Mutating an antibody against 5-hydroxyisourate hydrolase

A loop tyrosine, flanked by charged and hydrophobic side chains, marks this site on 5-hydroxyisourate hydrolase. The binder is an antibody Fv. All structures and binding effects here are computed, not measured.

Target: MSSLSSHILDTSNGMPASSIEIELMSFDSKQTLAVATSDDDGRASFDTTDLCNGDYTLRFYIKPYCIKNFGSSFFPLIEIHFCVDQKRHYHVPLLLSPFSFSSYRGS

Starting antibody: VH: QITLKESGPTLVKPTQTLTLTCSFSGFSISDVFIRVGWIRQPPGKALEWLALIYPGGGASHTTSLKTRLTISKDTSKNQVVLTMTNMDPVDTATYYCARMDIEDDSGGKAMDIWGQGTTVTVSS VL: ELVLTQPPSVSAAPGQKVTISCSGSSSSFGSLSVSWYQQLPGTAPKLLIYDNNKRPSGIPDRFSGSKSGTSATLGITGLQTGDEADYYCGTWDIKKQIQVFGGGTELTVL

The two are predicted to dock like this:
């Protein structure tokens, strides 16, 4: 079974973004599999969730953070879809700024 | 106008299963920002949170009642259902459903709109 | 589990100010947001304050909230007889994904 973590960085100030709720869902049905929240270091783990091979969605509920820290939120929410096709740890971070974001497969 | 309305039996016998329905008007429970919770209040007692359902159907339950509670939703009817097994007289309470909207400045995860409540008596 | 403690009752005269405290049993409460609910006799709770100090539309500014460390406070100024109610603090424990309520405070306006 594969494992999953995420990390949220606020690239507008170079700091971790804490207290952001993250929902892990199946890609096809949008069935909620787990919910986690970024800690003071911007990190979230789904280590209590066993991931079979398949397609998944991470949904980042960033709007409250963006309103509080940027004064508004261009993105109402952010979703990252990804594939699990090998038995390994997956790290799917979010780099967040007021008008852009990026992600990559980390380790 | 946004409204929530609880429905179900007002009297159940000990050991029976309680099924309560919350019906919603003025918004969709499919909205990704909307969660729905159930709270009860025994006569003259404090509020006790029971469960919350996420838009995708996942749920969280109060630890002490987790094995007795099931919360589900029917998006086609815009309804949420709470089931509580093995009812006991101590479960006599008013049961409320409530909305948690996390989209705009409700990021404190507050229950912003409540139903009127339904009183359930558990008695033989 | 996190427990929120409120005084069981408070009272004050019309026109006066009152505060209602809400203390968390765990340091984890320090990073959580507090909400406050008013429950008039025979009615459902109503949201008064969210995110520590914000008022929903329609709540007059004589209701205020604050939070410092593991303690939160609801303030009510210009007390009216219609403010007689039970008041609950609440927080969502985002790590455990559970709602916690305080035991409630009965406000009497003398």
């Amino acid at each position: 079974m594969s494992s999953l973590s995420s990390h949220i960085l606020d690239t507008s100030n170079g700091m971790p973004a804490s207290s952001i709720e993250i929902e892990l869902m199946s890609f096809d049905s949008k069935q909620t599999l787990a919910v986690a929240t970024s800690d003071d270091d911007g990190r979230a783990s789904f280590d209590t969730t066993d991931l079979c091979n398949g397609d998944y969605t991470l949904r980042f509920y960033i709007k409250p953070y963006c309103i509080k820290n940027f004064g508004s939120s261009f993105f109402p929410l952010i979703e990252i879809h990804f594939c699990v096709d090998q038995k390994r740890h997956y790290h799917v971070p979010l780099l967040l700024s007021p008008f852009s974001f990026s992600s990559y497969r980390g380790s | 106008q946004i409204t929530l309305k609880e429905s179900g039996p007002t009297l159940v016998k000990p050991t029976q299963t309680l099924t309560l329905t919350c019906s919603f008007s003025g918004f969709s429970i499919s909205d990704v920002f909307i969660r729905v919770g159930w709270i009860r209040q025994p006569p003259g007692k404090a509020l006790e949170w029971l469960a919350l359902i996420y838009p995708g159907g996942g749920a969280s339950h109060t630890t002490s009642l987790k094995t007795r509670l099931t919360i589900s939703k029917d998006t086609s009817k815009n309804q949420v259902v709470l089931t509580m097994t093995n009812m006991d007289p101590v479960d006599t309470a008013t049961y409320y459903c409530a909305r948690m909207d996390i989209e705009d400045d409700s990021g404190g995860k507050a229950m912003d709109i409540w139903g009127q409540g339904t009183t359930v008596t558990v008695s033989s | 589990e996190l427990v929120l403690t409120q005084p069981p009752s408070v009272s004050a005269a019309p026109g006066q100010k009152v505060t209602i405290s809400c203390s968390g049993s765990s340091s984890s409460f320090g990073s959580l947001s507090v909400s406050w609910y008013q429950q008039l006799p025979g009615t459902a709770p109503k949201l008064l304050i969210y995110d520590n100090n914000k008022r929903p539309s329609g709540i007059p500014d004589r209701f205020s909230g604050s939070k410092s460390g593991t303690s939160a406070t609801l303030g009510i100024t210009g007390l009216q007889t219609g403010d007689e109610a039970d008041y609950y603090c609440g927080t969502w424990d985002i790590k455990k994904q559970i709602q916690v309520f305080g035991g409630g405070t009965e406000l009497t306006v003398l």

Antibody residues are labelled heavy or light and numbered sequentially along each chain. Initially, heavy Val32, Phe33, Arg35 and Ile102 surround that tyrosine, target Tyr61, while target Glu21 and Lys63 form salt bridges with the heavy chain. Each candidate is compared with the parent sequence, the best design so far, and only improvements are carried forward.

Heavy Arg35 in CDR-H1 pairs with target Glu21 and rests against Tyr61, while light Ile94 in CDR-L3 touches target Thr37. What follows from mutating heavy Arg35 to His and light Ile94 to Val?

Result: Predicted affinity decreases sharply, and no reliable pose emerges. Shorter, mostly neutral histidine probably cannot keep the salt bridge, though either mutation could be responsible.

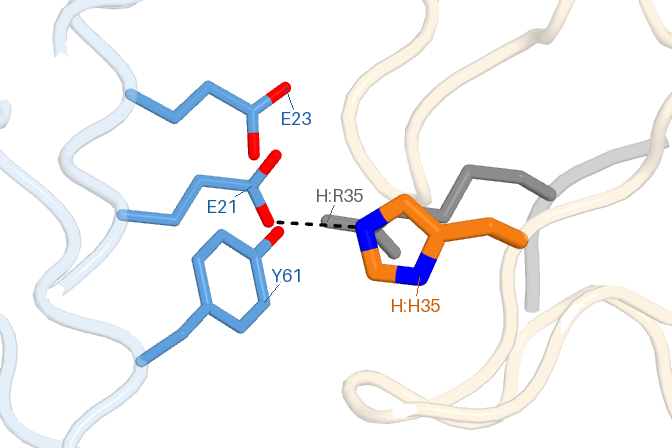
Heavy Arg35 to His, with the old side chain gray, the new one orange, and target Glu21, Glu23 and Tyr61 blue. Here and below, any dashes link polar atoms that lie close in one sampled model; the text goes by what most predictions agree on, which may be fewer bonds.

Heavy Val32 contacts target Arg59 and Leu77, and its backbone hydrogen-bonds to Tyr61. Heavy Gly56 in CDR-H2 bonds backbone to backbone with target Thr32. What if both become Leu?

Result: The pair is expected to hurt greatly, leaving the binding geometry uncertain. Added bulk at either position may disrupt a close backbone approach.

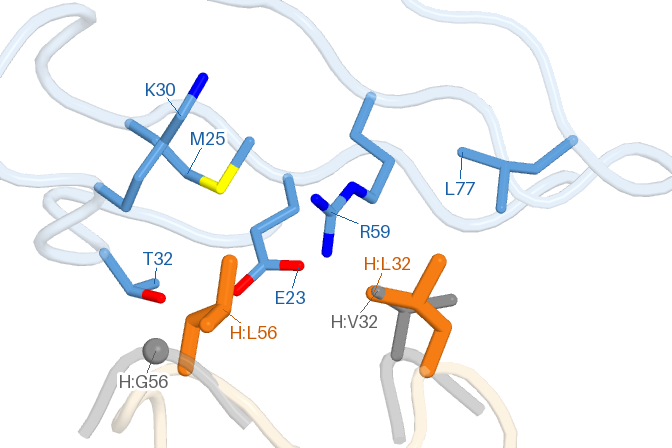
Heavy Val32 and Gly56 to Leu, with target Glu23, Thr32, Arg59 and Leu77 among their neighbours.

In CDR-H3, heavy Glu103 forms a salt bridge with target Lys63, and heavy Met111 has no stable target contact. How do heavy Glu103 to Asp and Met111 to Phe fare?

Result: They are predicted to impair binding. Without a dependable pose, aspartate's shorter reach and crowding by phenylalanine both remain guesses.

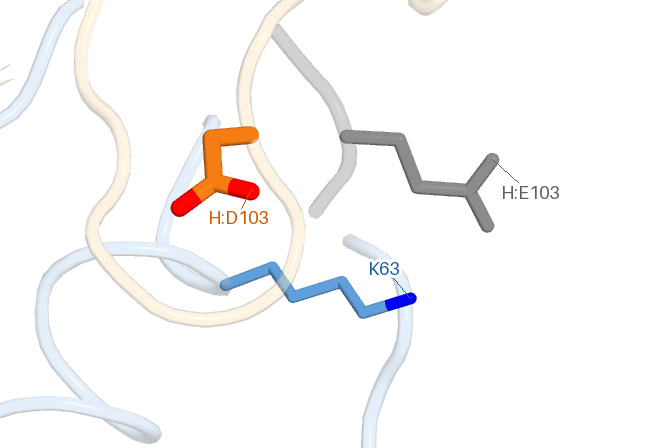
Heavy Glu103 to Asp, overlaid on the parent pose beside target Lys63.

Heavy Gly107 grazes target Pro64. What does heavy Gly107 to Glu do?

Result: Predicted affinity is essentially unchanged, so the parent sequence stays. The glutamate lies against target Ser19, apparently for little net benefit.

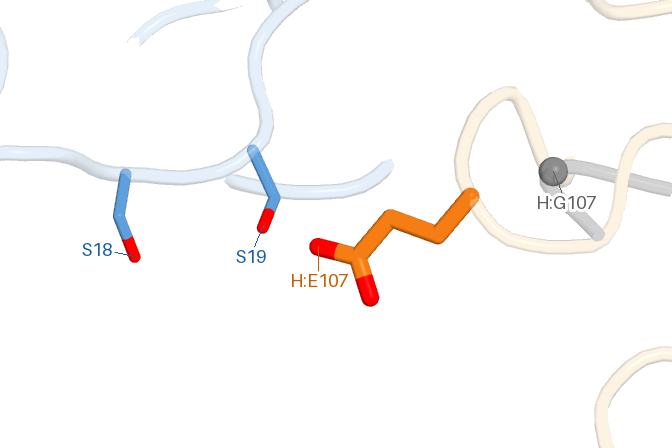
Heavy Gly107 to Glu near target Ser18 and Ser19, with the parent overlaid on the new pose.

Heavy Gly108 makes no lasting contact, and light Gln97 only brushes target Glu21, Val35 and Thr37. What happens when each mutates to Leu?

Result: The modelled interface improves, and both mutations are kept. Heavy Leu108 meets target Pro64, and light Leu97 meets target Glu21 and Val35. Heavy Tyr54 gains a hydrogen bond to target Glu21, although two contacts with target Tyr61 disappear. Added hydrophobic packing is a likely reason, but neither leucine can be credited alone.

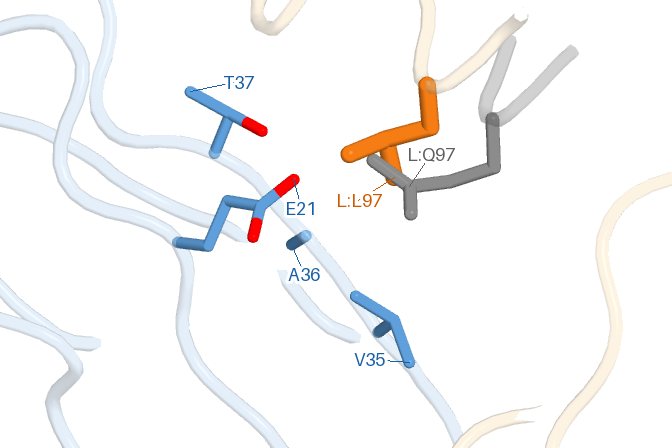
Light Gln97 to Leu, with target Glu21, Val35, Ala36 and Thr37.

Light Gln99 in CDR-L3 has no regular partner on the target. Does light Gln99 to Gly matter?

Result: It is expected to hurt. Glycine makes no contact either, but others shift, with heavy Tyr54 leaving target Glu23 and light Lys95 leaving target Ser19. Glycine may loosen the loop.

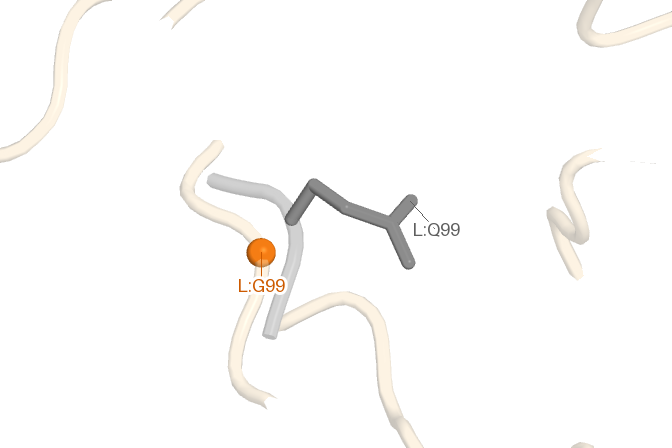
Light Gln99 to Gly, with no target residue close enough to draw.

Heavy Leu108 touches target Pro64, while light Lys95 touches target Ser19 and pairs with Asp40. What about heavy Leu108 to Ile with light Lys95 to Glu?

Result: The modelled interface deteriorates, and neither new residue holds a contact. Charge reversal removes the salt bridge, and isoleucine's branching may suit the proline less well.

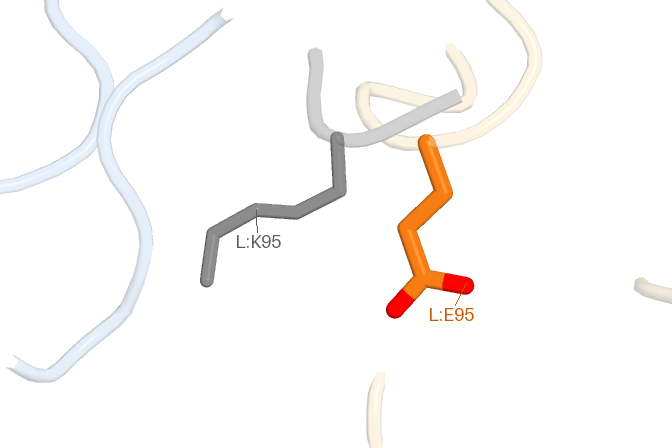
Light Lys95 to Glu, with the parent overlaid on the new pose and no target residue nearby.

Heavy Glu103 now hydrogen-bonds through its backbone to target Lys63, and heavy Lys109 no longer pairs with target Glu21. What comes of heavy Glu103 to Lys and Lys109 to Thr?

Result: Predicted affinity increases, and both enter the parent sequence. The backbone bond persists and heavy Thr109 has no stable partner, so the contacts leave the gain unexplained.

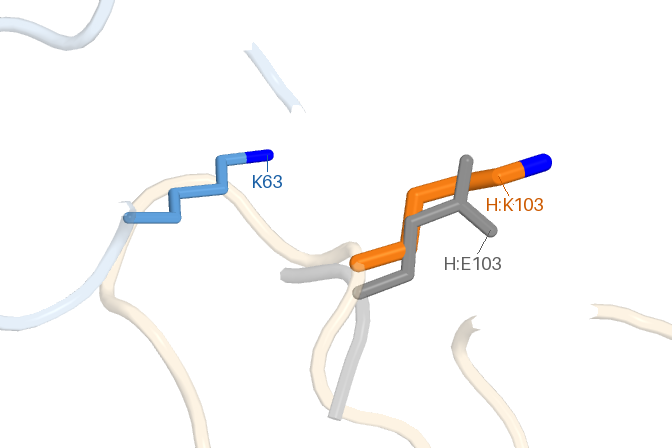
Heavy Glu103 to Lys, beside target Lys63.

Heavy Pro55 in CDR-H2 only skims target Arg59 and Tyr61. How does heavy Pro55 to Leu compare?

Result: It is predicted to impair binding severely. Leucine makes only glancing contact with target Arg59. Proline's rigid ring probably matters for shaping the loop.

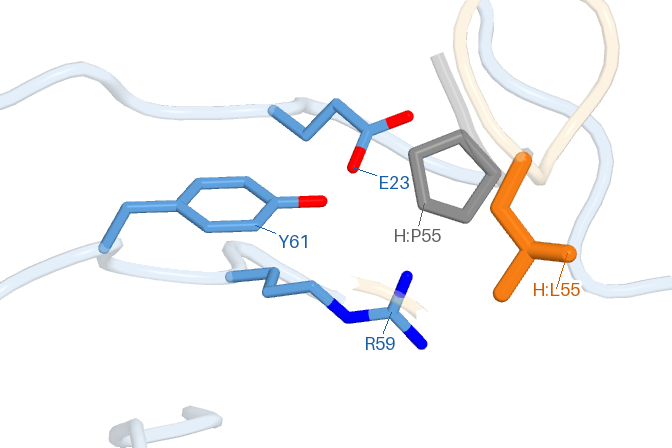
Heavy Pro55 to Leu, with target Glu23, Arg59 and Tyr61.

Heavy Tyr54 hydrogen-bonds to target Glu21 and lies across Glu23 and Val35 on the target's strands. What does heavy Tyr54 to Ile do?

Result: Predicted affinity decreases steeply, with no trustworthy pose. Isoleucine has neither the flat ring nor the hydroxyl that seem to suit this partly acidic surface.

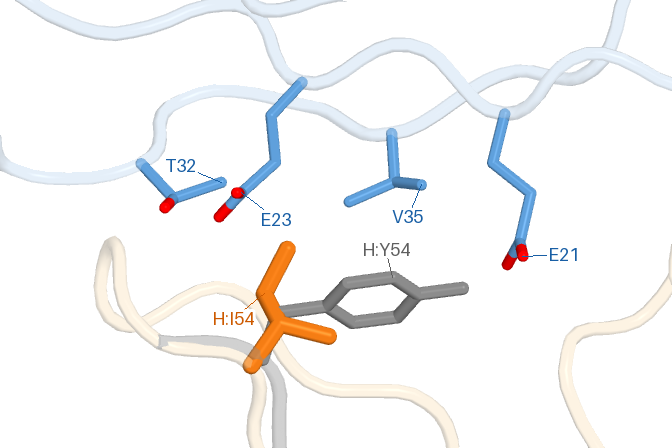
Heavy Tyr54 to Ile, overlaid on the parent pose with target Glu21, Glu23, Thr32 and Val35.

Near that same tyrosine, heavy Gly58 grazes target Glu23 and Thr32. What if heavy Tyr54 to His accompanies heavy Gly58 to Leu?

Result: This is expected to hurt badly, and the antibody cannot be placed reliably. The smaller ring may fall short, or leucine may strain the loop.

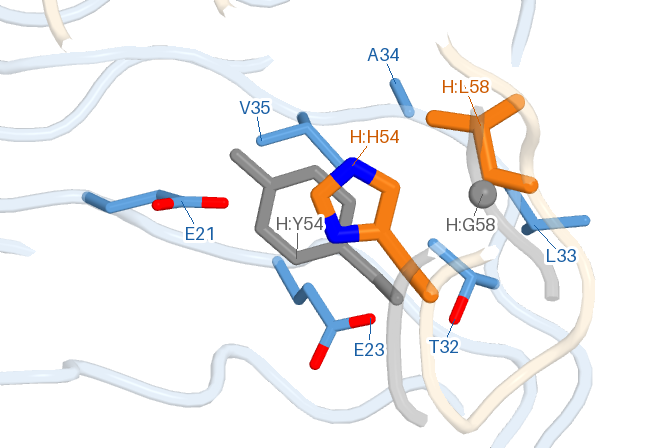
Heavy Tyr54 to His and Gly58 to Leu, with target Glu21, Glu23 and Thr32 through Val35.

Heavy Ile102 rests on target Tyr61. Light Ile94 now touches target Ser19 and Glu21, with a backbone hydrogen bond to Thr37. How do heavy Ile102 to Phe and light Ile94 to Asn fare?

Result: Predicted binding holds level, and neither is kept. Phenylalanine adds contact with target Pro64, and asparagine bonds to the backbone of target Ser19. Both may be tolerated, or their effects may cancel.

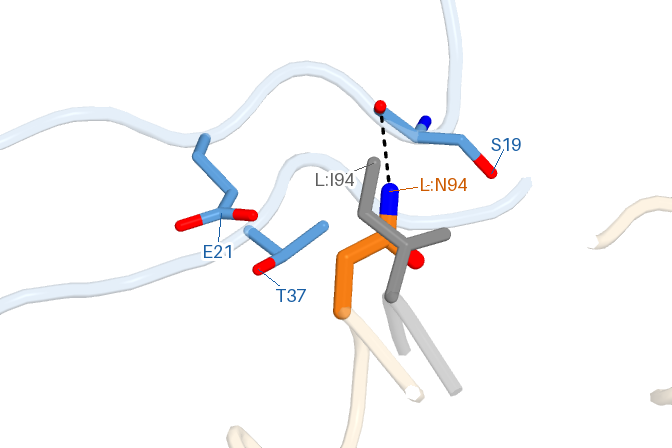
Light Ile94 to Asn, with target Ser19, Glu21 and Thr37.

Heavy Tyr54 and light Leu97 both engage target Glu21 and Val35. What follows from heavy Tyr54 to Phe and light Leu97 to Ile?

Result: The modelled interface deteriorates greatly. Both residues retain target Val35 but lose Glu21, which light Trp92 now hydrogen-bonds. The missing hydroxyl, the altered branching or both could be responsible.

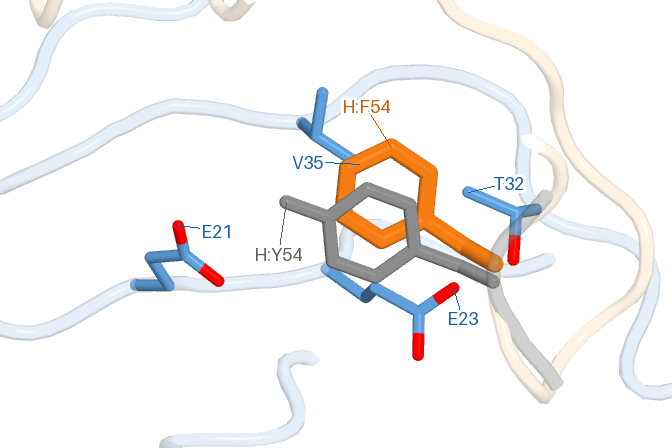
Heavy Tyr54 to Phe, with target Glu21, Glu23, Thr32 and Val35.

Heavy Lys103 holds target Lys63 by a backbone hydrogen bond. What does heavy Lys103 to Gln change?

Result: Predicted affinity hardly moves, and lysine stays. The bond survives, and a positive charge seems unnecessary here.

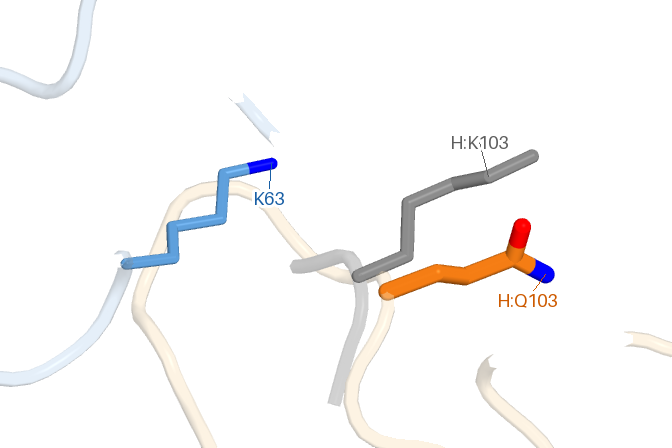
Heavy Lys103 to Gln, beside target Lys63.

Heavy Gly57 brushes target Thr32, while light Ile94 contacts target Ser19, Glu21 and Thr37. What about heavy Gly57 to Asn with light Ile94 to Val?

Result: Together they are predicted to impair binding. Asparagine merely skims target Gln31 and Thr32, while valine keeps target Ser19 and Thr37 but loses Glu21. Shorter reach or a disturbed glycine-rich turn may explain it.

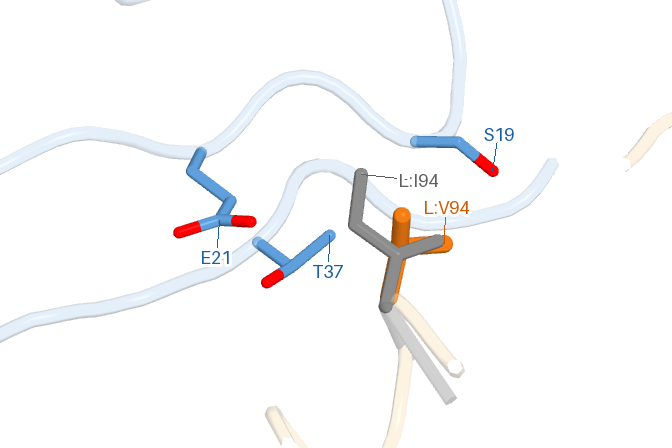
Light Ile94 to Val, with target Ser19, Glu21 and Thr37.

Light Trp92 in CDR-L3 makes faint contact with target Glu21. How does light Trp92 to Tyr compare?

Result: Predicted affinity decreases, although tyrosine hydrogen-bonds to target Glu21. The contacts do not explain this; perhaps the larger ring supports neighbouring loops.

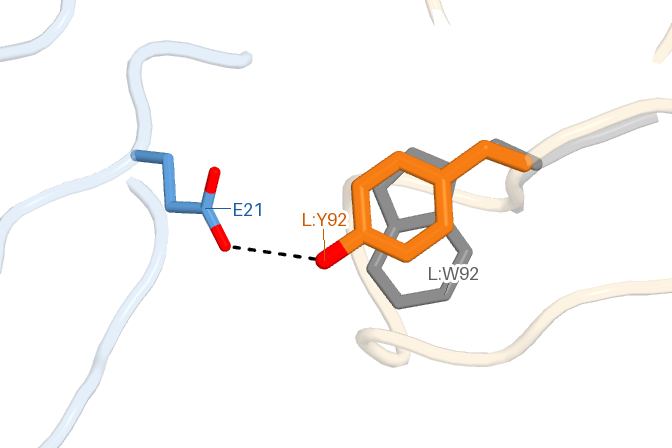
Light Trp92 to Tyr, beside target Glu21.

Heavy Met100 in CDR-H3 has no persistent target contact. What does heavy Met100 to Arg do?

Result: It is expected to help and is kept. Arginine also lacks a stable contact, but heavy Phe33 and Arg35 regain packing against target Tyr61, with Arg35 adding a hydrogen bond. Meanwhile, heavy Tyr54 loses target Glu21 and Glu23, and heavy Val32 loses target Leu77. The benefit is probably indirect, through loop positioning.

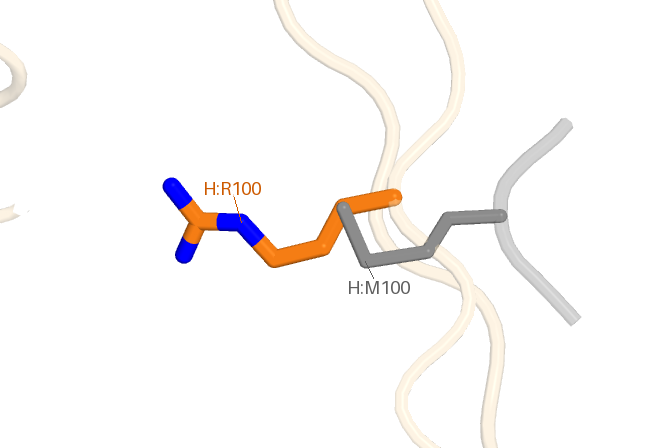
Heavy Met100 to Arg, with no target residue close enough to draw.

This candidate is the best overall, carrying heavy Met100 to Arg, Glu103 to Lys, Gly108 to Leu and Lys109 to Thr, plus light Gln97 to Leu. Its interface is confidently modelled, and it is predicted to bind far better than the starting antibody.

Final antibody: VH: QITLKESGPTLVKPTQTLTLTCSFSGFSISDVFIRVGWIRQPPGKALEWLALIYPGGGASHTTSLKTRLTISKDTSKNQVVLTMTNMDPVDTATYYCARRDIKDDSGLTAMDIWGQGTTVTVSS VL: ELVLTQPPSVSAAPGQKVTISCSGSSSSFGSLSVSWYQQLPGTAPKLLIYDNNKRPSGIPDRFSGSKSGTSATLGITGLQTGDEADYYCGTWDIKKLIQVFGGGTELTVL

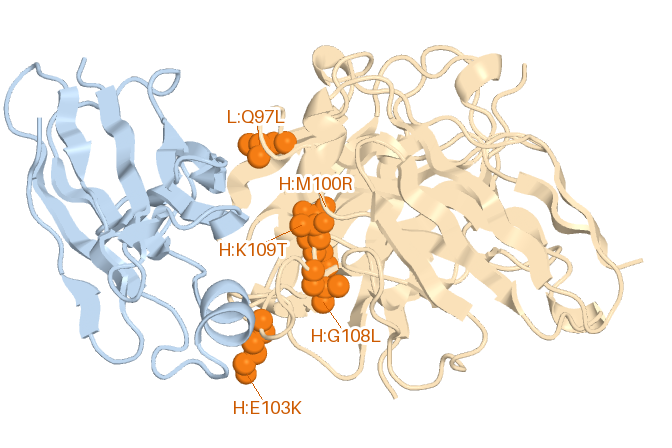
The final complex, with the target pale blue, the antibody pale orange and mutated side chains as orange spheres.

The predictions favor hydrophobic side chains at heavy 32, 33 and 102 around target Arg59, Tyr61, Pro76 and Leu77. They also favor complementary charges, with heavy Arg35 facing target Glu21 and heavy Asp104 facing target Lys63. Heavy Tyr54 and light Leu97 cover target Val35, and light Ile94 covers target Thr37. Every candidate replacing heavy Tyr54 is predicted to be far worse, although its hydrogen bond is absent from the final model.

Arginine is favored at heavy 100, and lysine or glutamine serves at heavy 103. Heavy Leu108 and Thr109 are less certain, since each arrives with another mutation and neither holds a final contact. The predictions argue against adding bulk to heavy Pro55 through Gly58 or reversing the charge of light Lys95, though mostly from paired mutations. They also discourage treating sparse contact as freedom to mutate, as heavy Pro55, light Trp92 and light Gln99 each show.